Engineer: What is the target?

Analyst: A PaaI family thioesterase from Litorivivens sp. The site combines helices, strands and loops, mixing hydrophobic and charged side chains.

Engineer: The target sequence is: MQPENLTALNHYIATLRQTLELSANLNADTETLNAAAQQLQQLNQQLQPHTEQKPLPQFNINYGDRLSSILPYSPISGALNPIAPPLDVMRGEEDSTRLTATLTLGRIYEGPPELVHGSVVAAIYDQIMAFSAVDQKVAGFTANLSVDYLAGTPLFAPLTFTSWVDSVNGKKVIVKAECHSSGTLLTRCTGLFIAFQPES

The starting nanobody is: EVQLVESGGGLVQPGGSLRLSCAASGFDIILYFMAWFRQAPGKEREFVAESLLFGRVNYGASVVGRFTMSRDDSKNTVYLQMNSLRAEDTAVYYCAAHFLFRAGGEYDYWGQGTLVTVSS

A model of the two together, with the target as the first chain:
Amino acid sequence: MQPENLTALNHYIATLRQTLELSANLNADTETLNAAAQQLQQLNQQLQPHTEQKPLPQFNINYGDRLSSILPYSPISGALNPIAPPLDVMRGEEDSTRLTATLTLGRIYEGPPELVHGSVVAAIYDQIMAFSAVDQKVAGFTANLSVDYLAGTPLFAPLTFTSWVDSVNGKKVIVKAECHSSGTLLTRCTGLFIAFQPES
Amino acid sequence: EVQLVESGGGLVQPGGSLRLSCAASGFDIILYFMAWFRQAPGKEREFVAESLLFGRVNYGASVVGRFTMSRDDSKNTVYLQMNSLRAEDTAVYYCAAHFLFRAGGEYDYWGQGTLVTVSS
């Protein structure tokens, strides 16, 4: 089932994301900043009456893309979360059980100067490794993530995350992943996931 | 109410082609693995094809190279193009759906099936 207003919703979220990206790179005078803040306050006032106590349903709603619809509020992949970066996920070329996610991260994700914050790297791993578990029909909750930070993760450079299910023993699912940029290994991750019970 | 409704079955000669459709209602297939199975008289249900998360399709060994599965998320429908049909392809063909957030290999929903008969 798709929302009746899907096109407008997608446009609104995309526009807000652009505003966030601009804001992280602003070098504007006081007058410009005050005017922008006033416009945002007016927008907030317009939106407030349309907010609900119950959020939009998280399941069985098609927001136009499978991954962004699975966890629609995910800060990494969610269709409804403007802080989610553009994320492109593909299966490996040789019929691999590996997933490859590519993205470029701007300043709203900065930790150390010019580098992606380590917690953002971990959040990307959590989401992408969960997708690997879904893809292999062993979807579950994250119980542990162990990230090795071998080199800094650069802002404004293409990043490639590769994730795969390493082993399954009962409900315990071990997922592994790596992040490269320009062929250089930057980080790696091992995750323990506990498989969901079937919905009944 | 959830339903999967197969159509397009019929009688076809060996070497011929058929295209099956499975229309889903009551849920959105974008959140599901969609699959085709078949069952010939007196035999166990056999896996035919499954549309995976990223547009890739897994095929059963007996049909690879001859059958092509596709999906149209905007029409909430999956298809099975069957070419180079053989007598052993005679079966009732079933559409099935498996919710992405459910672990395991069992399918949540099944269609009623559509009969394909391949004979001279």
């Amino acid at each position: 089932m798709q929302p009746e207003n899907l096109t407008a919703l997608n446009h609104y979220i995309a526009t807000l994301r652009q505003t966030l990206e601009l804001s992280a790179n602003l070098n504007a005078d006081t007058e410009t900043l005050n005017a922008a803040a006033q416009q945002l306050q007016q927008l907030n006032q317009q939106l407030q009456p349309h907010t609900e106590q119950k959020p939009l349903p998280q399941f069985n709603i098609n927001y136009g893309d499978r991954l962004s619809s699975i966890l629609p509020y995910s800060p990494i992949s969610g269709a409804l979360n403007p802080i989610a970066p553009p994320l492109d996920v593909m299966r490996g070329e040789e019929d691999s059980t590996r997933l490859t996610a590519t993205l470029t991260l701007g300043r709203i994700y900065e930790g150390p100067p010019e580098l992606v914050h380590g917690s953002v790297v971990a959040a990307i791993y959590d989401q992408i490794m969960a997708f690997s578990a879904v893809d292999q029909k062993v979807a579950g909750f994250t119980a542990n993530l162990s990230v090795d930070y071998l080199a800094g993760t650069p802002l404004f450079a293409p990043l490639t995350f590769t994730s795969w299910v390493d082993s399954v023993n009962g409900k315990k699912v071990i997922v592994k992943a790596e992040c490269h940029s320009s062929g250089t290994l930057l980080t790696r991750c091992t995750g323990l996931f506990i498989a969901f019970q079937p919905e009944s | 109410e959830v339903q999967l409704v197969e159509s397009g079955g019929g009688l076809v000669q060996p070497g011929g082609s058929l295209r099956l459709s499975c229309a889903a209602s009551g849920f959105d297939i974008i959140l599901y693995f969609m699959a085709w199975f078949r069952q010939a008289p007196g035999k166990e249900r056999e896996f035919v094809a499954e549309s995976l998360l990223f547009g890739r399709v897994n095929y059963g060994a007996s049909v690879v190279g001859r059958f092509t599965m596709s999906r149209d998320d905007s029409k909430n429908t999956v298809y099975l193009q069957m070419n180079s049909l053989r007598a052993e392809d005679t079966a009732v063909y079933y559409c099935a759906a498996h919710f992405l957030f459910r672990a395991g290999g069992e399918y949540d929903y099944w269609g009623q099936g559509t009969l394909v008969t391949v004979s001279s």

How should I read the results?

Analyst: Structures and binding changes are all computed, with nothing measured. Numbering is sequential along each chain, not by an antibody scheme. Mutations are always in the binder.

Engineer: Start with I30V. In CDR1, Ile30 packs against target Asn62, Asp65 and Arg66.

Analyst: Predicted binding is about unchanged, so the starting design stays. Valine keeps a backbone hydrogen bond to Arg66 and packs against it and target Ser69, suggesting the extra carbon is dispensable.

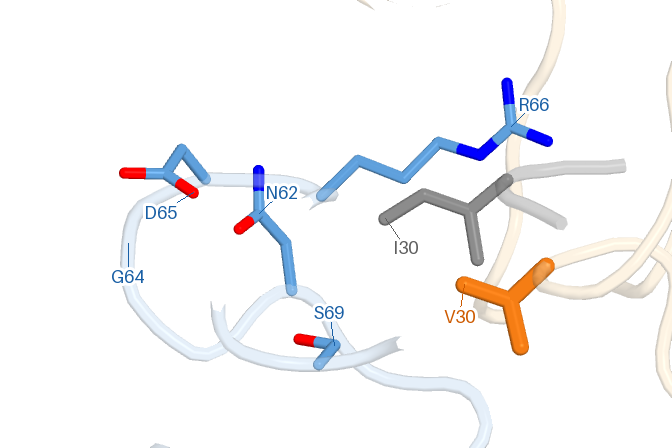
I30V near target Arg66 and Ser69, with the old side chain gray, the new one orange and target residues blue. These views use one predicted model apiece and draw its polar contacts as dashes; the text counts only contacts that most of the models share.

Engineer: What about E50D+F54P+F99I+F101M? Glu50 forms a salt bridge with target Lys137, Phe54 contacts target Leu67, Val89, Arg91 and Leu99, and the CDR3 phenylalanines share target Phe59.

Analyst: This is predicted to weaken binding greatly, with no reliable placement of the binder. Losing three rings and shortening the acid could each contribute.

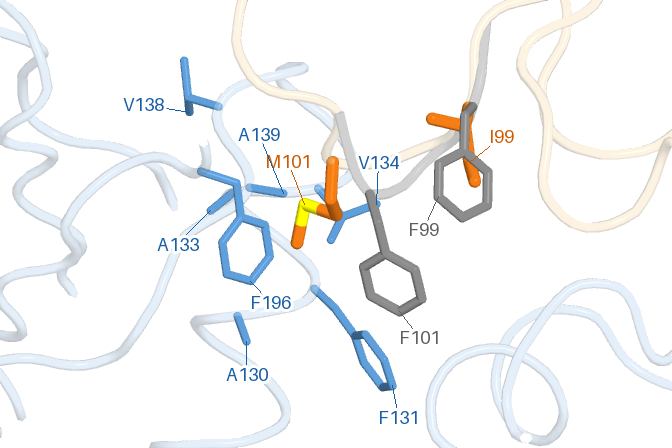
F101M and F99I near target Val134 and Phe196, overlaid on the earlier design's pose.

Engineer: And F33W? Phe33 in CDR1 lies against target Asp135 and Lys137.

Analyst: It is expected to hurt. The pose becomes uncertain, perhaps because the larger ring lacks room.

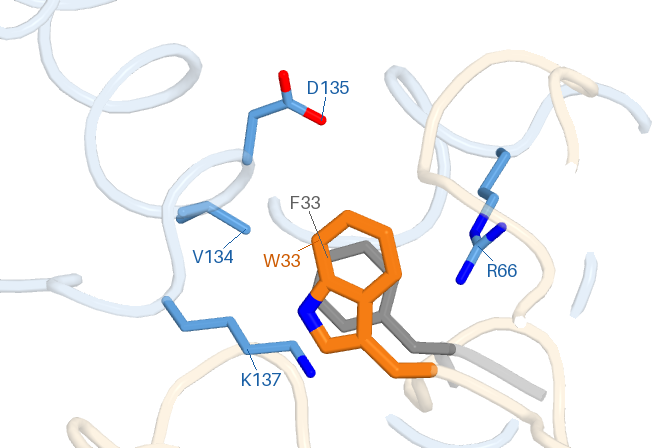
F33W near target Asp135 and Lys137.

Engineer: Next is L31R+L53I+F101A+G104A. Leu31 and Phe101 touch target Phe59 and Ile70, Leu53 touches target Asp135, and Gly104 hydrogen-bonds to target Lys137, backbone to backbone.

Analyst: The variant is predicted to weaken binding sharply and has no dependable pose. Removing a ring and adding charge beside hydrophobic residues are possible causes, neither isolated.

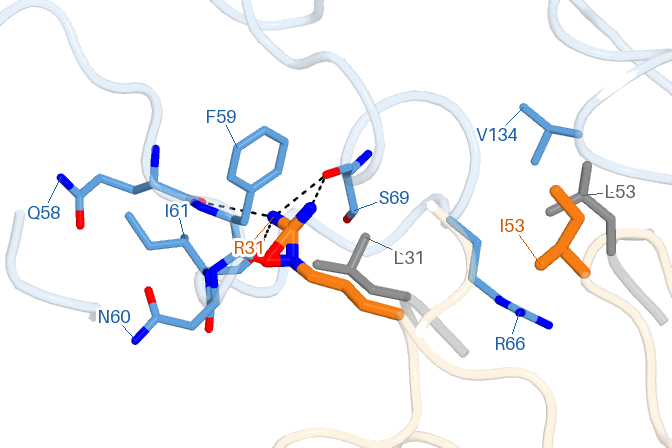
L53I and L31R near target Phe59, Arg66 and Val134.

Engineer: How does L31F+L53I+F99L+L100M fare? It also changes Phe99, against target Phe59, and Leu100, against target Ile70 and Val134.

Analyst: It is expected to hurt badly, leaving the pose unresolved. All four remain hydrophobic, so shape probably matters too.

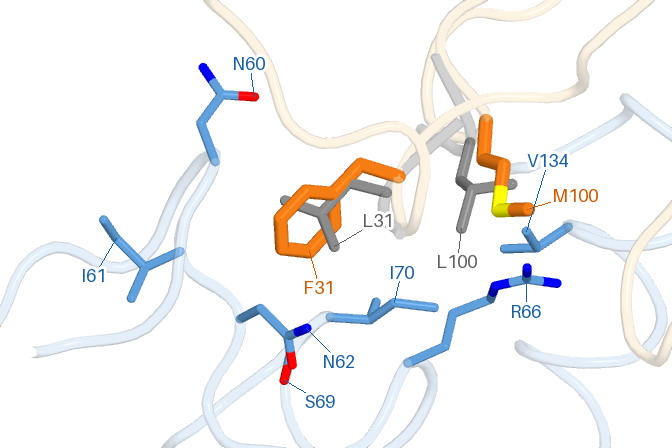
L31F and L100M near target Ile70 and Val134.

Engineer: Y32S? The backbone of Tyr32 hydrogen-bonds to target Arg66.

Analyst: Serine is predicted to weaken binding, and placement is doubtful. It could make the same backbone bond, so the ring may support CDR1's shape.

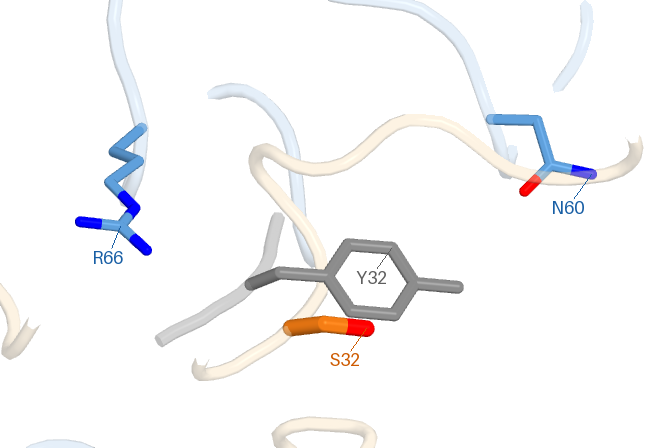
Y32S near target Asn60 and Arg66.

Engineer: Consider R56Y in CDR2. Arg56 packs against target Arg91, another positive charge.

Analyst: It is expected to hurt considerably here. No trustworthy pose emerges to explain why, although a possible repulsion is gone.

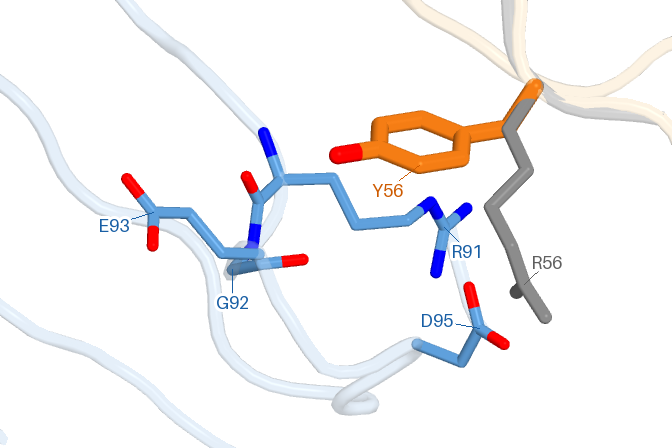
R56Y near target Arg91, overlaid on the earlier design's pose.

Engineer: What of L31Q+G105S? Leu31 contacts target Phe59, Asn60 and Ile70; Gly105 has no consistent partner.

Analyst: The pair is predicted to strengthen binding and becomes the best design so far. Gln31 packs against Ile70 and hydrogen-bonds to its backbone, which leucine's side chain cannot do. That may explain the gain, though Ser105, without a steady contact, could act indirectly.

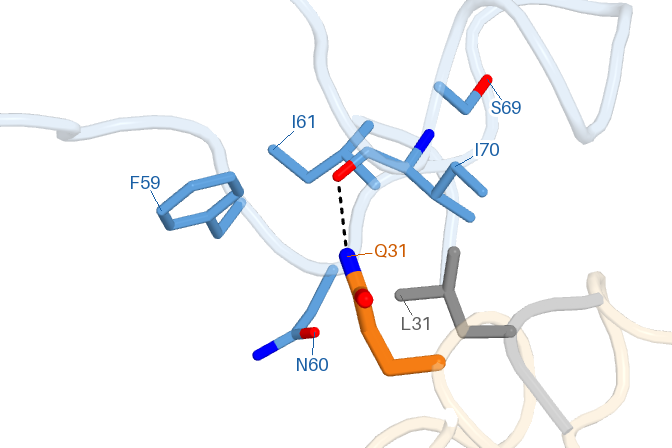
L31Q near target Phe59 and Ile70.

Engineer: On that design, L100F? Leu100 rests against target Ile70 and Val134.

Analyst: This is expected to hurt. Phenylalanine keeps both partners, but Gln31 leaves Ile70 and Ile30 loses its bond to target Arg66. The ring may be displacing CDR1.

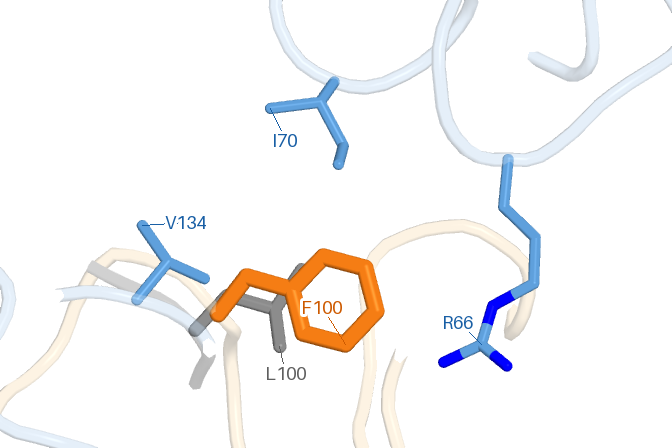
L100F near target Arg66, Ile70 and Val134.

Engineer: Then Q31F+R102P. Gln31 bonds to target Ile70, and Arg102 touches target Pro198.

Analyst: Together they are predicted to weaken binding substantially. Phe31 contacts target Ile61 and Ser69 instead, while Pro102 retains Pro198. The lost hydrogen bond or a stiffer CDR3 could be responsible.

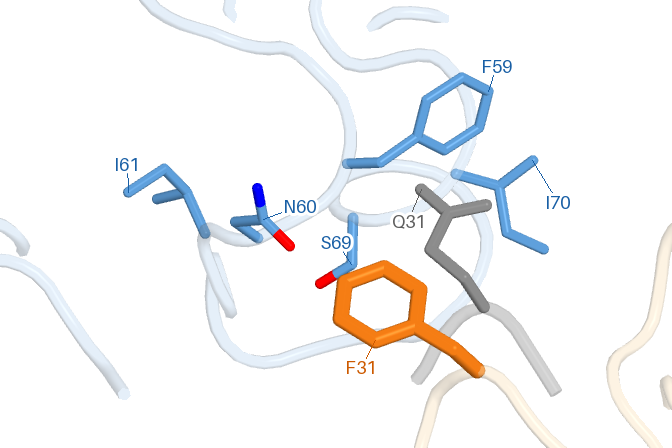
Q31F near target Ile61, Ser69 and Ile70.

Engineer: And F54Y, where the CDR2 ring sits among target Leu67, Val89, Arg91 and Leu99?

Analyst: It is expected to make little difference and is not kept. Tyrosine retains those partners and reaches target Asp135, so the hydroxyl seems tolerated.

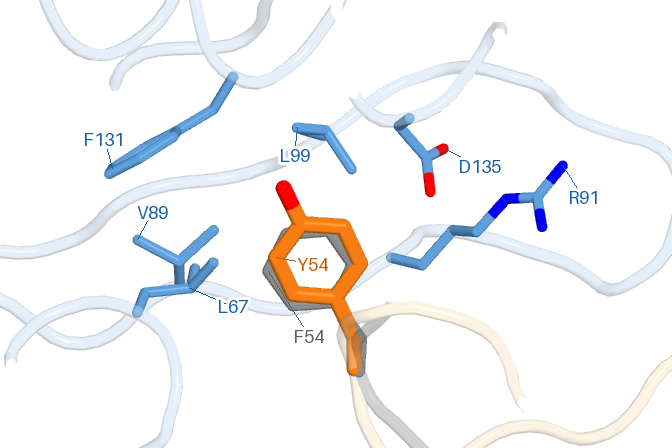
F54Y among target Leu67, Val89, Arg91 and Leu99.

Engineer: What about Q31L+F99N+S105D+E106D? Of these, only Gln31 holds a steady contact, with target Ile70.

Analyst: The combination is predicted to weaken binding. Leu31 only grazes the target, Asp105 brushes target Lys137, and the others stay unengaged. This fits a useful role for glutamine without isolating it.

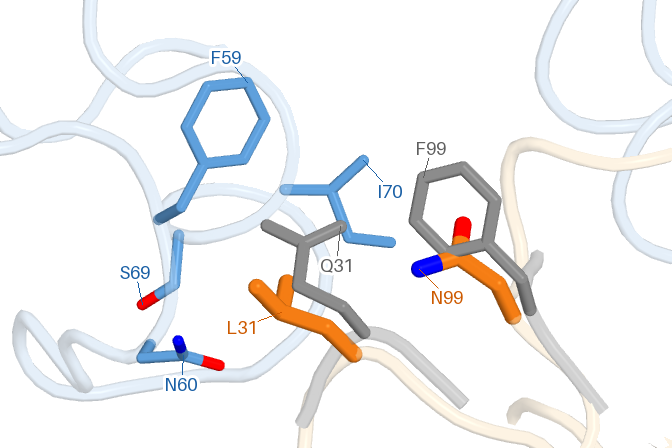
Q31L and F99N near target Phe59 and Ile70.

Engineer: Take D28F+N58K+H98Q+A103G. Asp28 touches target Asn60, Asn58 has no stable partner, His98 skims target Lys137, and Ala103 contacts target Val138.

Analyst: These are expected to help, giving a new best design so far. Phe28 spreads across target Met1, Asn60 and Ile61, and Gln98 hydrogen-bonds to Lys137. Lys58 and Gly103 make little or no contact. Broader packing and the new bond plausibly contribute, but the credit cannot be divided.

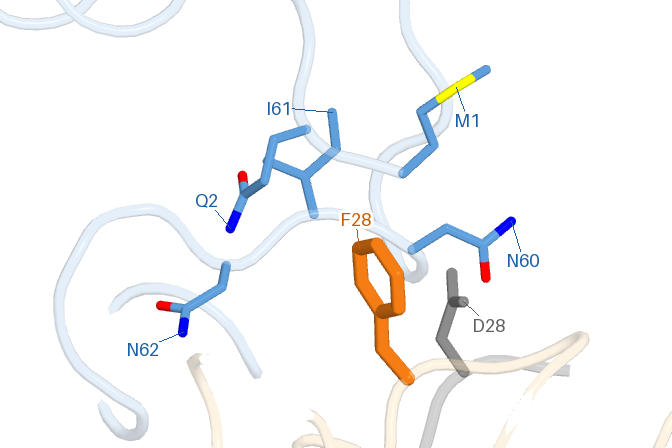
D28F near target Met1, Asn60 and Ile61.

Engineer: What does R56Y do in this background? Arg56 now touches target Arg91 and forms a salt bridge with target Asp135.

Analyst: Predicted binding is essentially level, and arginine stays. Tyrosine packs against Arg91 and target Ser96, perhaps offsetting the lost bridge. Given the earlier result, this mutation seems to depend on its surroundings.

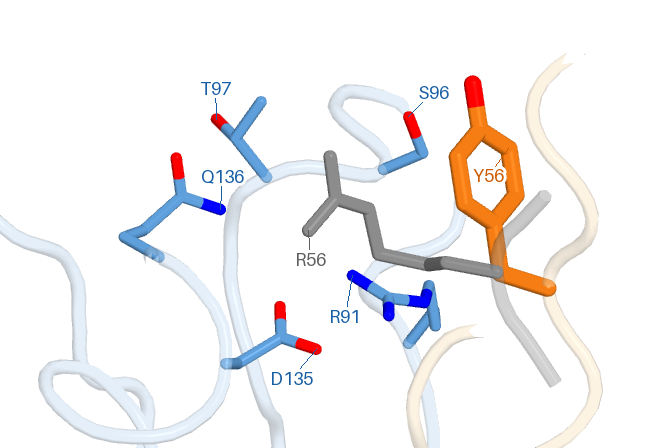
R56Y near target Arg91, Ser96 and Asp135.

Engineer: And L53D+R56Y+Q98E+Y107N? Leu53 packs against target Val134 and Asp135, Arg56 pairs with Asp135, and Gln98 and Tyr107 hydrogen-bond to target Lys137.

Analyst: This is expected to hurt severely, with no credible pose. R56Y alone is tolerated here, which points toward the other mutations or their combination. Asp53 might repel Asp135.

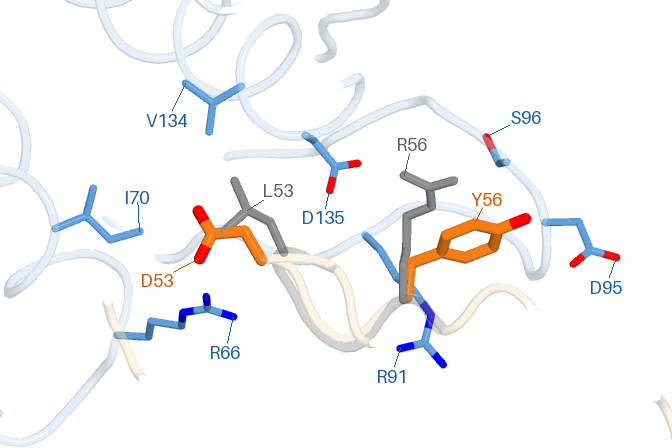
R56Y and L53D near target Arg91 and Asp135, overlaid on the earlier design's pose.

Engineer: How about Y32R+L100Y+G103V+S105G? Tyr32 bonds to target Arg66, Leu100 contacts target Ile70 and Val134, Gly103 grazes the target, and Ser105 has no regular contact.

Analyst: The set is predicted to weaken binding markedly. Tyr100 adds Arg66 and Val103 reaches target Phe196, but positions 30, 32 and 104 lose their backbone bonds. Extra bulk may shift the loops, as with L100F.

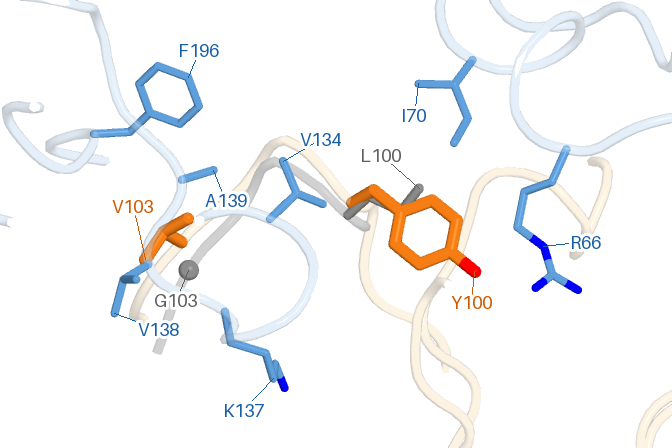
L100Y and G103V near target Ile70, Val134 and Phe196.

Engineer: Then L52E+Q98F+R102K+Y107L. Leu52's backbone bonds to target Arg66, Gln98 and Tyr107 bond to target Lys137, and Arg102 brushes target Gln197.

Analyst: It is expected to hurt greatly. Glu52 gains a salt bridge with target Arg91, but Phe98 and Leu107 disengage, and Lys102 makes only glancing contact. The bridge apparently cannot repay the lost hydrogen bonds.

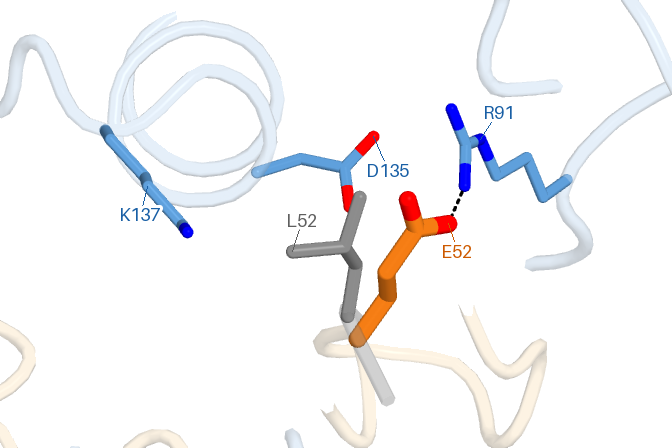
L52E near target Arg91.

Engineer: And G55N? In CDR2, Gly55's backbone hydrogen-bonds to target Arg91.

Analyst: It is predicted to strengthen binding and is kept. Asn55 has no steady contact, but Leu53 now packs against target Arg66 and Leu67 while leaving Val134. The loop may settle differently; the contacts do not fully explain the gain.

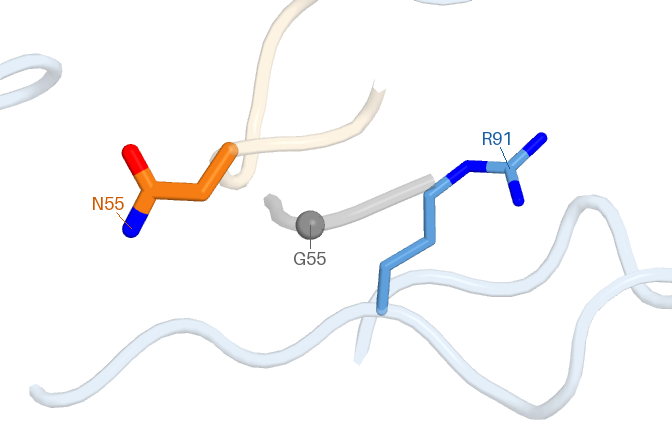
G55N near target Arg91.

Engineer: Which design is best overall?

Analyst: The one carrying D28F+L31Q+G55N+N58K+H98Q+A103G+G105S. It is predicted to bind far more strongly than the start, with a confidently modelled interface.

Its sequence is: EVQLVESGGGLVQPGGSLRLSCAASGFFIIQYFMAWFRQAPGKEREFVAESLLFNRVKYGASVVGRFTMSRDDSKNTVYLQMNSLRAEDTAVYYCAAQFLFRGGSEYDYWGQGTLVTVSS

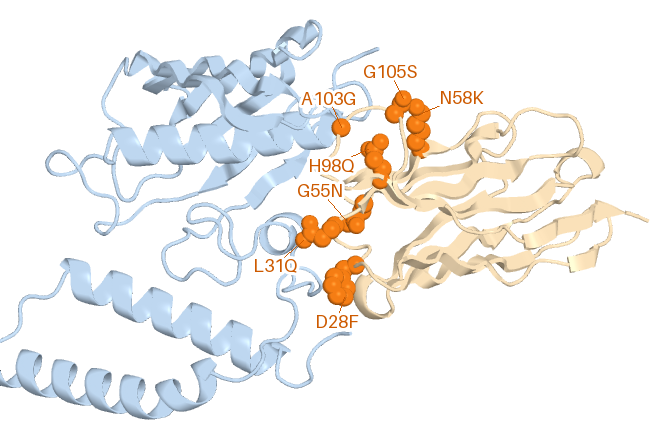
The final complex, target pale blue and binder pale orange, with side chains that differ from the start as orange spheres.

Engineer: What does this target want from a binder?

Analyst: The predictions favor an aromatic ring at binder position 54 against target Leu67, Val89, Arg91 and Leu99, and Leu100 and Phe101 over the patch formed by target Ile70, Leu71 and Val134. The binder's Phe28, Phe33 and Leu53 extend the packing.

Polar contacts surround this core. Target Arg66 takes backbone bonds from binder positions 30 and 32, and target Ile70's backbone suits an amide at 31. Target Lys137 pairs with binder Glu50 and the backbone of Gly104. Asparagine is preferred over glycine at 55.

The predictions argue against enlarging positions 33 or 100 and against replacing Tyr32 with serine. Less certainly, since these mutations come in groups, avoid an acid at 53, removing Phe101's ring, or putting hydrophobic residues at 98 and 107.